Engineer: The target is a phage protein from Muldoonvirus.
Target sequence: MEKIIVDAWYKVHPKMKEDGEINRMISVKVLEKGGMFRVIKLADGFNETDPAVGTILLQDGTVLDSDDFETDLSCIFTNADLNDGNIIYSHMHDFDRPSNQNEIVNLENQILVLTELLAEKQNLLIKMKAGEIQ
Starting binder: SEEEEREERREEYERRKRNLLKLIYKFLAKIENEDLENETEEEREEKEEILEELEELVEELEEAEDVDFELLEEVDAVFVELMRLNRKIRRR

Predicted starting complex, target first:
């Protein structure tokens, strides 16, 4: 059984919106923004053997948590969604830009989010070299 | 083959069933500890009626030995009804 990887990008398969109302409510929101997301944080209250996604980053730089969806769940995607092929691991290099969106604004938002992530990773590296964590 | 197709549908059903039940139980645990300050008596009664229906359907789903997508969809629909009512109250 595969498990959700924090910091990895996934693509929502269009079939997910046809697999019940809950899956439609979740998947449509991501699909309308390009269909790809990065896992930022796992949902609280799920165990390590069966994790769930709690926070995601969309292609346009939008950050969503479970409360941003029209459900009242404490998660967005579950590990079952991964194993069912409703979400599929993807590489950043395979990312297609939506043709009808403002590419400049989208790129600026993505750069902002990536710059923040870069700074976070750099700070972690500094702490590791100084022996503060490990 | 027809046998391969039957097994694939059974596996799909079982995975969807497990995921749906997990979400239901997680949600029920969440609302058990909620204190919705603006919840009216009428809303509480409505939630209890839907919850009773959901629990009956969940029991039927857990006891079903055969693939039953109609039951799965009915459980899904009633669960969504409960979630939407709770969300409406919580965000008011």
């Amino acid at each position: 059984m595969e498990k959700i990887i924090v910091d990895a990008w996934y693509k929502v398969h269009p079939k997910m919106k046809e697999d019940g109302e809950i899956n439609r409510m979740i998947s449509v929101k991501v699909l309308e923004k390009g269909g790809m997301f990065r896992v930022i944080k796992l949902a609280d209250g799920f165990n390590e053997t069966d994790p769930a996604v709690g926070t995601i980053l969309l292609q346009d730089g939008t950050v969503l948590d479970s409360d941003d969806f029209e459900t009242d769940l404490s998660c967005i995607f579950t590990n079952a969604d991964l194993n069912d092929g409703n979400i599929i691991y993807s590489h950043m290099h395979d990312f297609d830009r939506p043709s009808n969106q403002n590419e400049i604004v989208n790129l600026e938002n993505q750069i902002l989010v990536l710059t923040e992530l870069l700074a976070e990773k750099q700070n972690l590296l500094i702490k590791m070299k100084a022996g503060e964590i490990q | 083959s027809e046998e391969e197709e039957r097994e694939e549908r059974r596996e799909e059903y079982e995975r969807r069933k497990r995921n749906l039940l997990k979400l239901i139980y997680k949600f029920l645990a969440k609302i058990e500890n909620e204190d919705l300050e603006n919840e009216t008596e009428e809303e509480r009664e409505e939630k209890e009626e839907i919850l009773e229906e959901l629990e009956e359907l969940v029991e039927e789903l857990e006891e079903a030995e055969d693939v039953d997508f109609e039951l799965l969809e009915e459980v899904d629909a009633v669960f969504v009804e409960l979630m939407r009512l709770n969300r409406k109250i919580r965000r008011r």

Analyst: Every structure and binding effect here is a model prediction, with no measurement behind it.

Engineer: The first candidate makes the binder replacements R15->E and M83->S. What happens?

Analyst: Predicted binding is far weaker, and the model cannot place the binder reliably. R15 in helix 1 forms a salt bridge with target D84, which glutamate would repel. M83 in helix 3 nestles among target I22, T71, D72 and L73, a space serine is probably too small to fill. Either could be responsible, and the starting design remains the baseline.

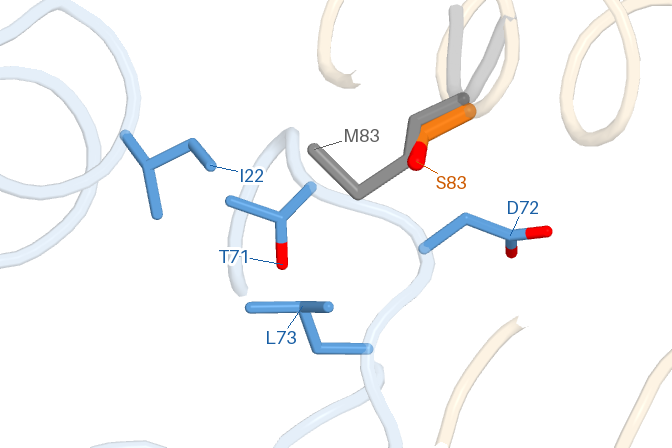
M83->S overlaid on the earlier pose near target I22, T71, D72 and L73, with the old side chain gray, the new one orange and target residues blue. These views use one predicted model apiece and draw its polar contacts as dashes; the text follows the consensus of the predictions, so the two can differ.

Engineer: What about E12->A with K26->R, both in helix 1?

Analyst: Predicted binding is essentially unchanged, so neither is kept. Alanine removes a negative charge near target D19 and makes no lasting contact. Arginine preserves the lysine's hydrogen bond to the backbone of target G45 and its contact with F46, adding a bond to the D44 backbone. These plausible gains bring no net benefit.

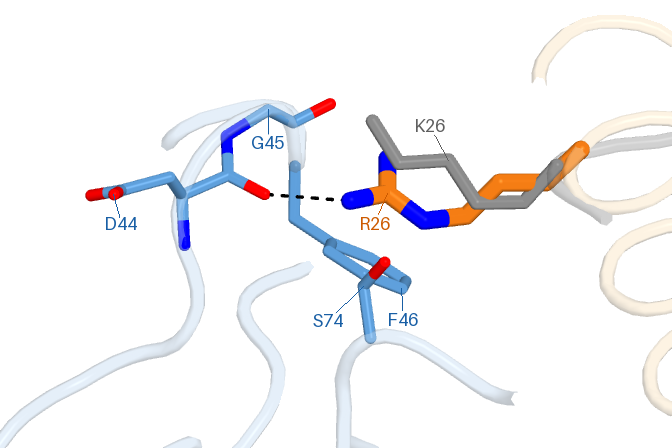
K26->R beside target D44, G45 and F46.

Engineer: And R16->Y alone?

Analyst: The calculation strongly disfavors it. R16 lies against target D19 in a loop, where a positive side chain suits the acid. Tyrosine gives up that charge, which may matter in this design, but no dependable pose emerges to show what the ring does.

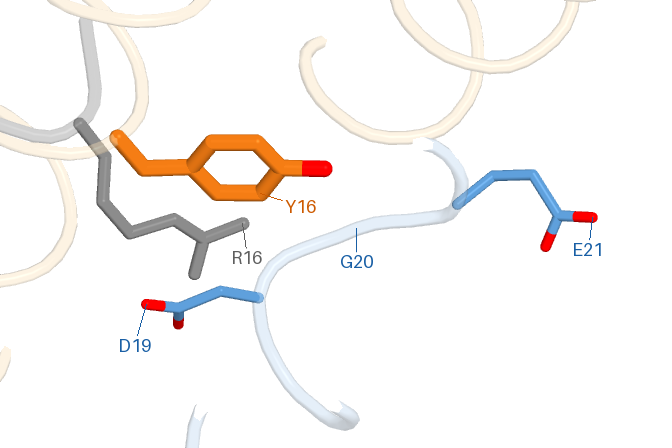
R16->Y near target D19, G20 and E21.

Engineer: How do L23->T and F79->N fare together?

Analyst: That candidate is predicted to bind more weakly, and its position on the target is uncertain. L23 in helix 1 touches target L73, while F79 in helix 3 touches both L73 and I22. Smaller, more polar side chains would presumably cover these hydrophobic residues less well, though the two effects cannot be separated.

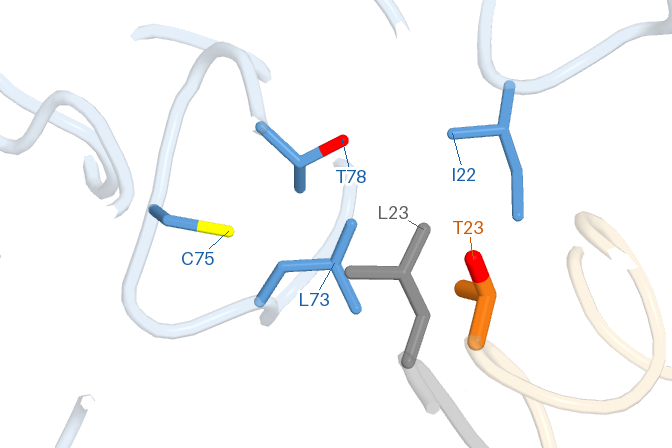
L23->T near target I22, L73, C75 and T78.

Engineer: What does N19->K do in helix 1?

Analyst: Predicted binding is stronger. The asparagine only grazes target A80, whereas lysine hydrogen-bonds to target N23 and forms a salt bridge with D81. Its length and positive charge appear to engage polar groups that the shorter residue leaves unused. This candidate becomes the baseline.

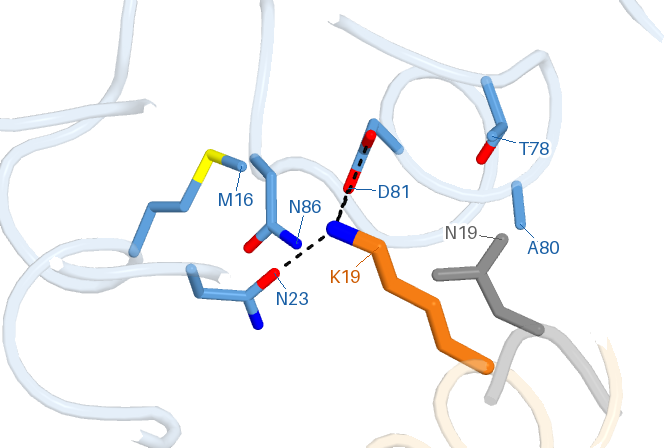
N19->K among target N23, A80 and D81.

Engineer: With K19 in place, what about R15->Q and R91->K?

Analyst: The pair is favored by the calculation, and both carry forward. In the baseline, R15 rests against target D84 but also sits near the positive target K15. Glutamine keeps the contact without that repulsion. In helix 3, R91 hardly reaches target D67, while K91 forms a salt bridge with it, as binder R87 now does too. Either end of the interface could supply the gain.

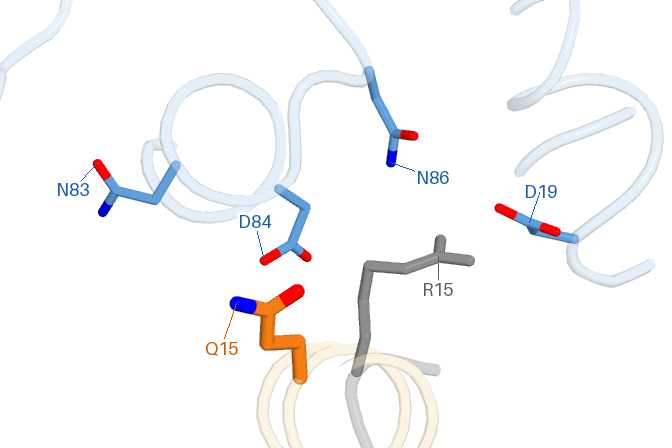
R15->Q near target D19, N83 and D84.

Engineer: Next come E73->Y and V80->I, in helix 3.

Analyst: Predicted binding is sharply reduced, with no trustworthy placement. Binder E73 has no consistent partner, but V80 fits against target E21, I22 and M25. The extra carbon of isoleucine may crowd that spot, or the new tyrosine may be at fault.

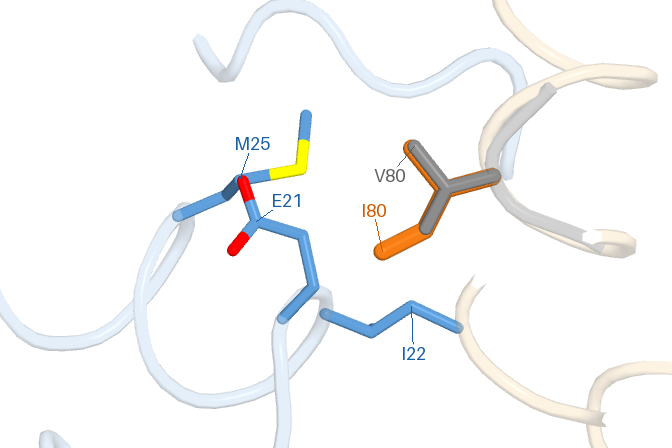
V80->I overlaid on the earlier pose near target E21, I22 and M25.

Engineer: Suppose K26->R returns, this time with L23->I?

Analyst: The calculation heavily disfavors this candidate and leaves its pose unresolved. The baseline has L23 against target L73, and K26 against target G45 and F46. Since R26 is tolerated alongside A12, suspicion falls on isoleucine. It branches close to the backbone, as threonine does, and may not reproduce leucine's fit.

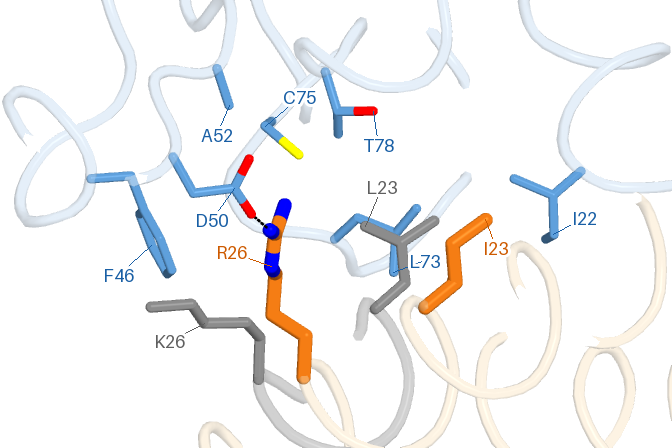
K26->R and L23->I near target F46, D50 and L73.

Engineer: What follows from L20->I and R90->K?

Analyst: Much weaker predicted binding. I20 in helix 1 makes fuller contact with target I22 than leucine does. In helix 3, however, R90 bridges target D67 and D72, and lysine holds only D72. Arginine's broad charged head seems better suited to spanning these acids, although I20 could also contribute to the loss.

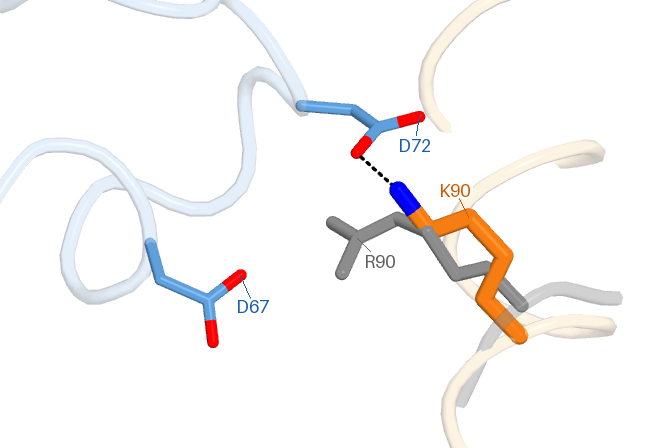
R90->K with target D67 and D72.

Engineer: How about tyrosines in helix 3, F79->Y and K91->Y?

Analyst: The candidate is predicted to bind far more weakly and has no well-defined pose. Y79 would bring a hydroxyl to the hydrophobic contact with target I22 and L73, where burying it could be costly. Y91 cannot keep the salt bridge to target D67. Both are reasonable suspects.

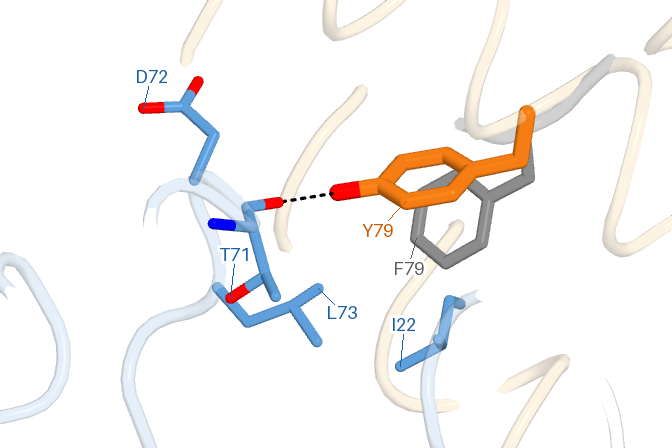
F79->Y near target I22, T71, D72 and L73.

Engineer: And the neighboring pair N86->Y and R87->K?

Analyst: Predicted binding is greatly reduced, and the binder's placement is unreliable. N86 hydrogen-bonds to target D72. R87 engages both the backbone and the charge of target D67 and lies along E70 and D72. Lysine keeps a positive charge, whereas tyrosine puts a bulky ring in place of a compact amide and might obstruct this loop. This candidate alone cannot distinguish them.

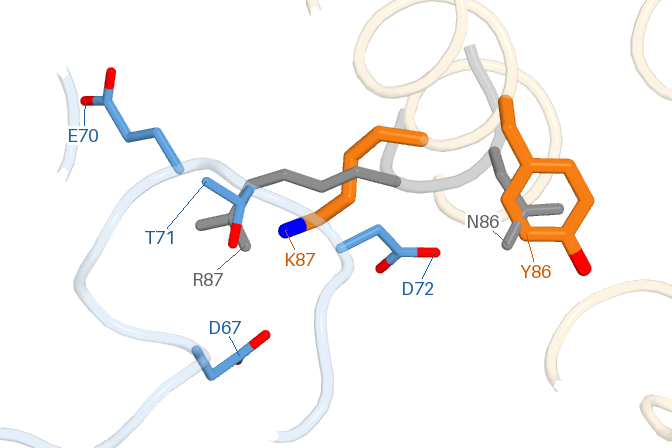
R87->K and N86->Y overlaid on the earlier pose near target D67, E70, T71 and D72.

Engineer: Back in helix 1, what about K19->I with K30->Y?

Analyst: They are strongly disfavored by the calculation, which finds no convincing arrangement. K19 pairs with target D81 and N23, while K30 binds the backbone and carboxylate of target D72. Neither replacement can form a salt bridge, so the loss probably reflects poorer charge matching at one or both sites.

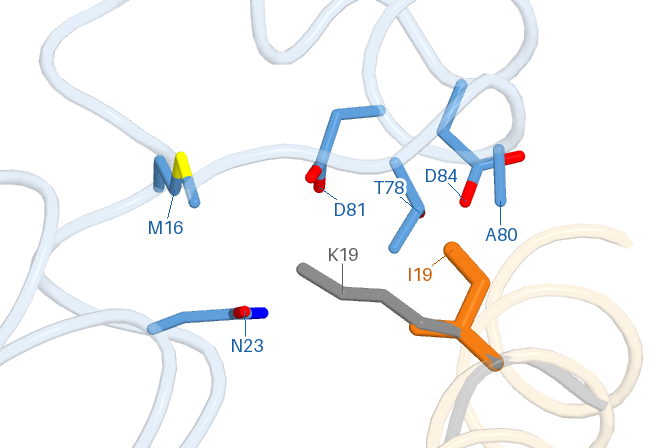
K19->I overlaid on the earlier pose near target N23, A80 and D81.

Engineer: What if K19->N is combined with R87->K?

Analyst: Predicted binding is much weaker. N19 touches target A80 but loses the bonds to N23 and D81. K87 gives up the salt bridge to target D67 and hydrogen-bonds to the backbone of D67, F69 and T71, while binder R84 gains a bridge to target E70. The reversal at 19 is the likelier cause, since lysine there is favored on its own.

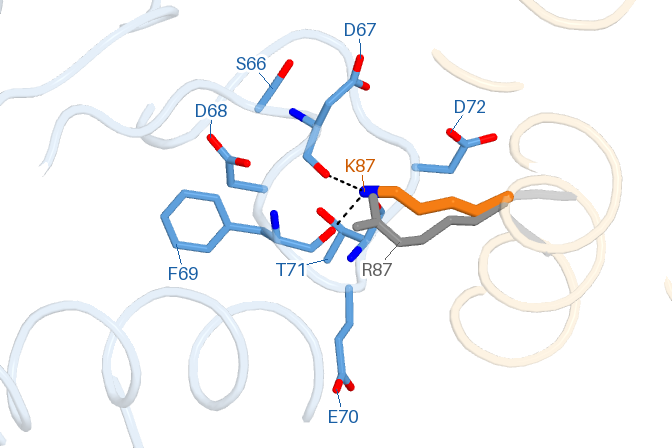
R87->K near target D67, F69, T71 and D72, with the old binder overlaid on the new pose.

Engineer: Does K26->H by itself change anything?

Analyst: Predicted binding stays about level, and the baseline keeps its lysine. Histidine makes the same hydrogen bond to the target G45 backbone and the same contact with F46. Taken with the arginine results, this suggests that the site needs a hydrogen-bond donor more than a full positive charge.

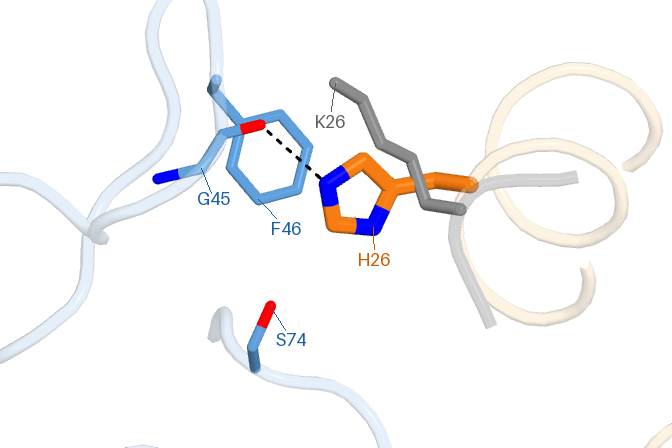
K26->H beside target G45 and F46.

Engineer: How does R16->A do with R87->K?

Analyst: This candidate is predicted to bind much more weakly. R16 lies against target D19 and hydrogen-bonds to its backbone, while alanine makes no stable contact. Binder K19 also sits less closely against target D81, and binder E12 is no longer near target D19, hinting that this end of helix 1 loosens. K87 bonds to the backbone of target D67 and F69 but lacks arginine's salt bridge, so it may share the blame.

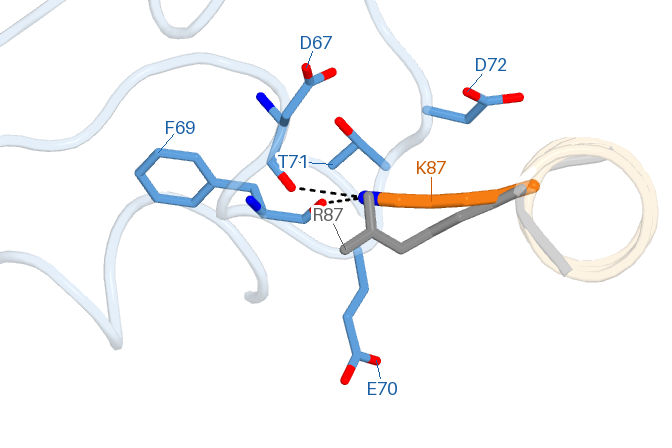
R87->K near target D67, F69 and D72.

Engineer: What about D76->S and V80->T in helix 3?

Analyst: Predicted binding is reduced substantially, with no settled pose. D76 lies against target G20 and E21 and hydrogen-bonds to the backbone of E21 and I22, which serine may be too short to reach. Threonine resembles valine in shape but brings a hydroxyl up to target I22 and M25. Either could weaken the hold on this segment.

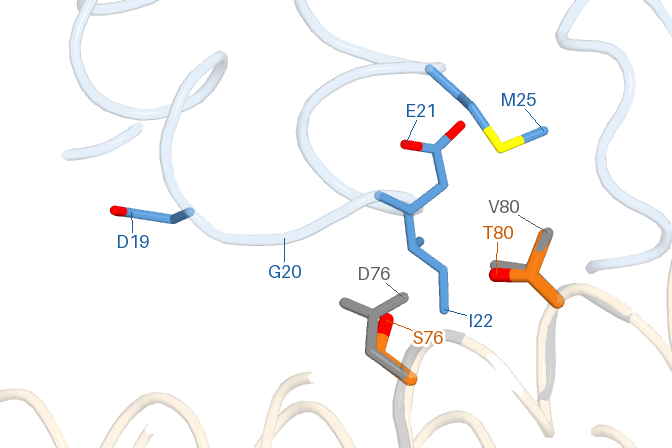
V80->T and D76->S overlaid on the earlier pose near target G20, E21, I22 and M25.

Engineer: And K22->F in helix 1, together with R87->K?

Analyst: Predicted binding is improved, and both enter the baseline. Position 22 trades a salt bridge with target D50 for contact with the aromatic target F46. An exposed ion pair may be worth less than covering that ring. K87 exchanges its predecessor's bridge to target D67 for added backbone bonds to F69 and T71, and binder R84 again pairs with target E70. Neither replacement is isolated, but K87 is evidently compatible with a gain, which points toward its partners in the earlier losses.

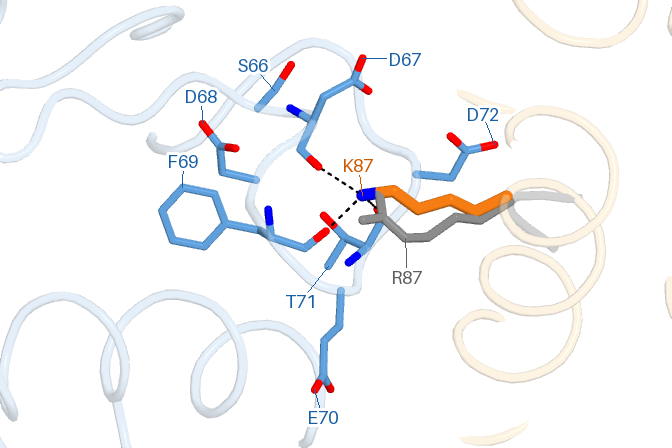
R87->K among target D67, F69, E70, T71 and D72.

Engineer: On that baseline, what do R16->Y and F27->Y do?

Analyst: Predicted binding is roughly the same, so neither is adopted. Y16 spreads over target D19, G20, I22 and N23, bonding to the backbone of E21 and I22 instead of D19. Y27 keeps phenylalanine's contact with target D72 and adds a hydrogen bond. Meanwhile binder K30 loses its salt bridge to D72, binder E34 no longer sits near that acid, and binder D76 loses contact with target G20. Gains and losses may cancel. The contacts do not explain why Y16 is tolerated here yet so costly in the starting design.

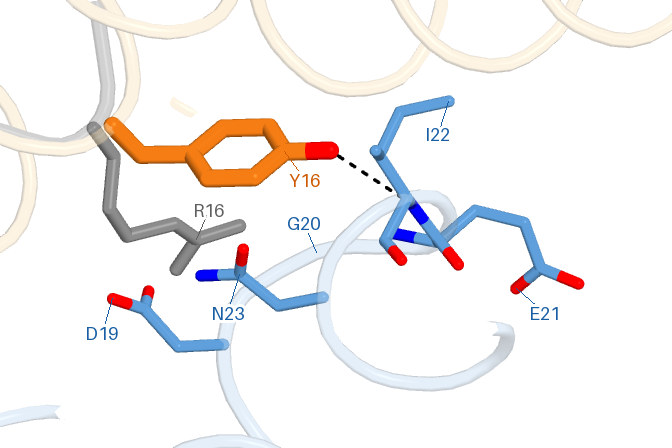
R16->Y along target D19, G20, E21, I22 and N23.

Engineer: Which design comes out best overall?

Analyst: The one carrying R15->Q, N19->K, K22->F, R87->K and R91->K. It is predicted to bind far more tightly than the starting design, and its interface is modelled with confidence.
Final binder: SEEEEREERREEYEQRKRKLLFLIYKFLAKIENEDLENETEEEREEKEEILEELEELVEELEEAEDVDFELLEEVDAVFVELMRLNKKIRKR

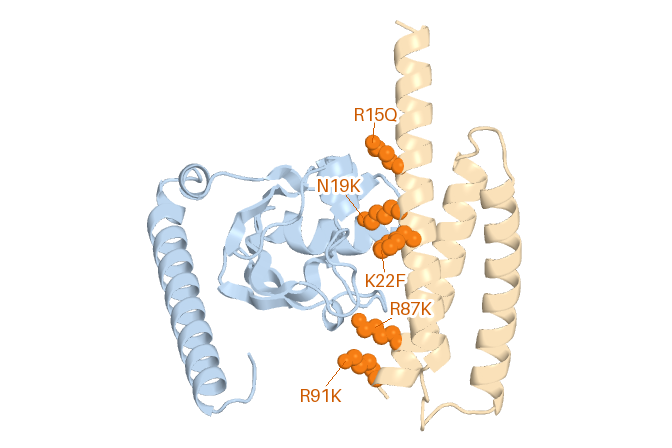
The final complex, with the target pale blue, the binder pale orange and side chains that differ from the start as orange spheres.

Engineer: What does this target want from a binder?

Analyst: The predictions favor a closely fitted hydrophobic center on helices 1 and 3. Binder L23, F79, V80 and M83 together cover target I22, M25 and L73, and F22 meets target F46 nearby. Every candidate that alters L23, F79, V80 or M83 is disfavored, even with similar side chains, although each carries a second replacement.

Around that center, the predictions favor positive side chains reaching the target's acids: K19 to D81, K30 to D72, K91 to D67, and R90 spanning D67 and D72. K19 has the clearest support. Position 87 accommodates lysine or arginine, and neutral Q15 suits a spot between target D84 and K15.

Hydrogen bonds complete the modelled interface. Binder D76 holds the backbone of target E21 and I22, N86 meets target D72, and a donor at 26, whether lysine, arginine or histidine, meets target G45. Position 16 appears to need a large side chain against the target D19 loop, with arginine more dependable than tyrosine.

The calculations argue against adding polarity or altering shapes in the center, stripping the lysines at 19 and 30, and shortening R90. Extra contacts alone do not ensure stronger predicted binding, especially when they come at the expense of existing ones.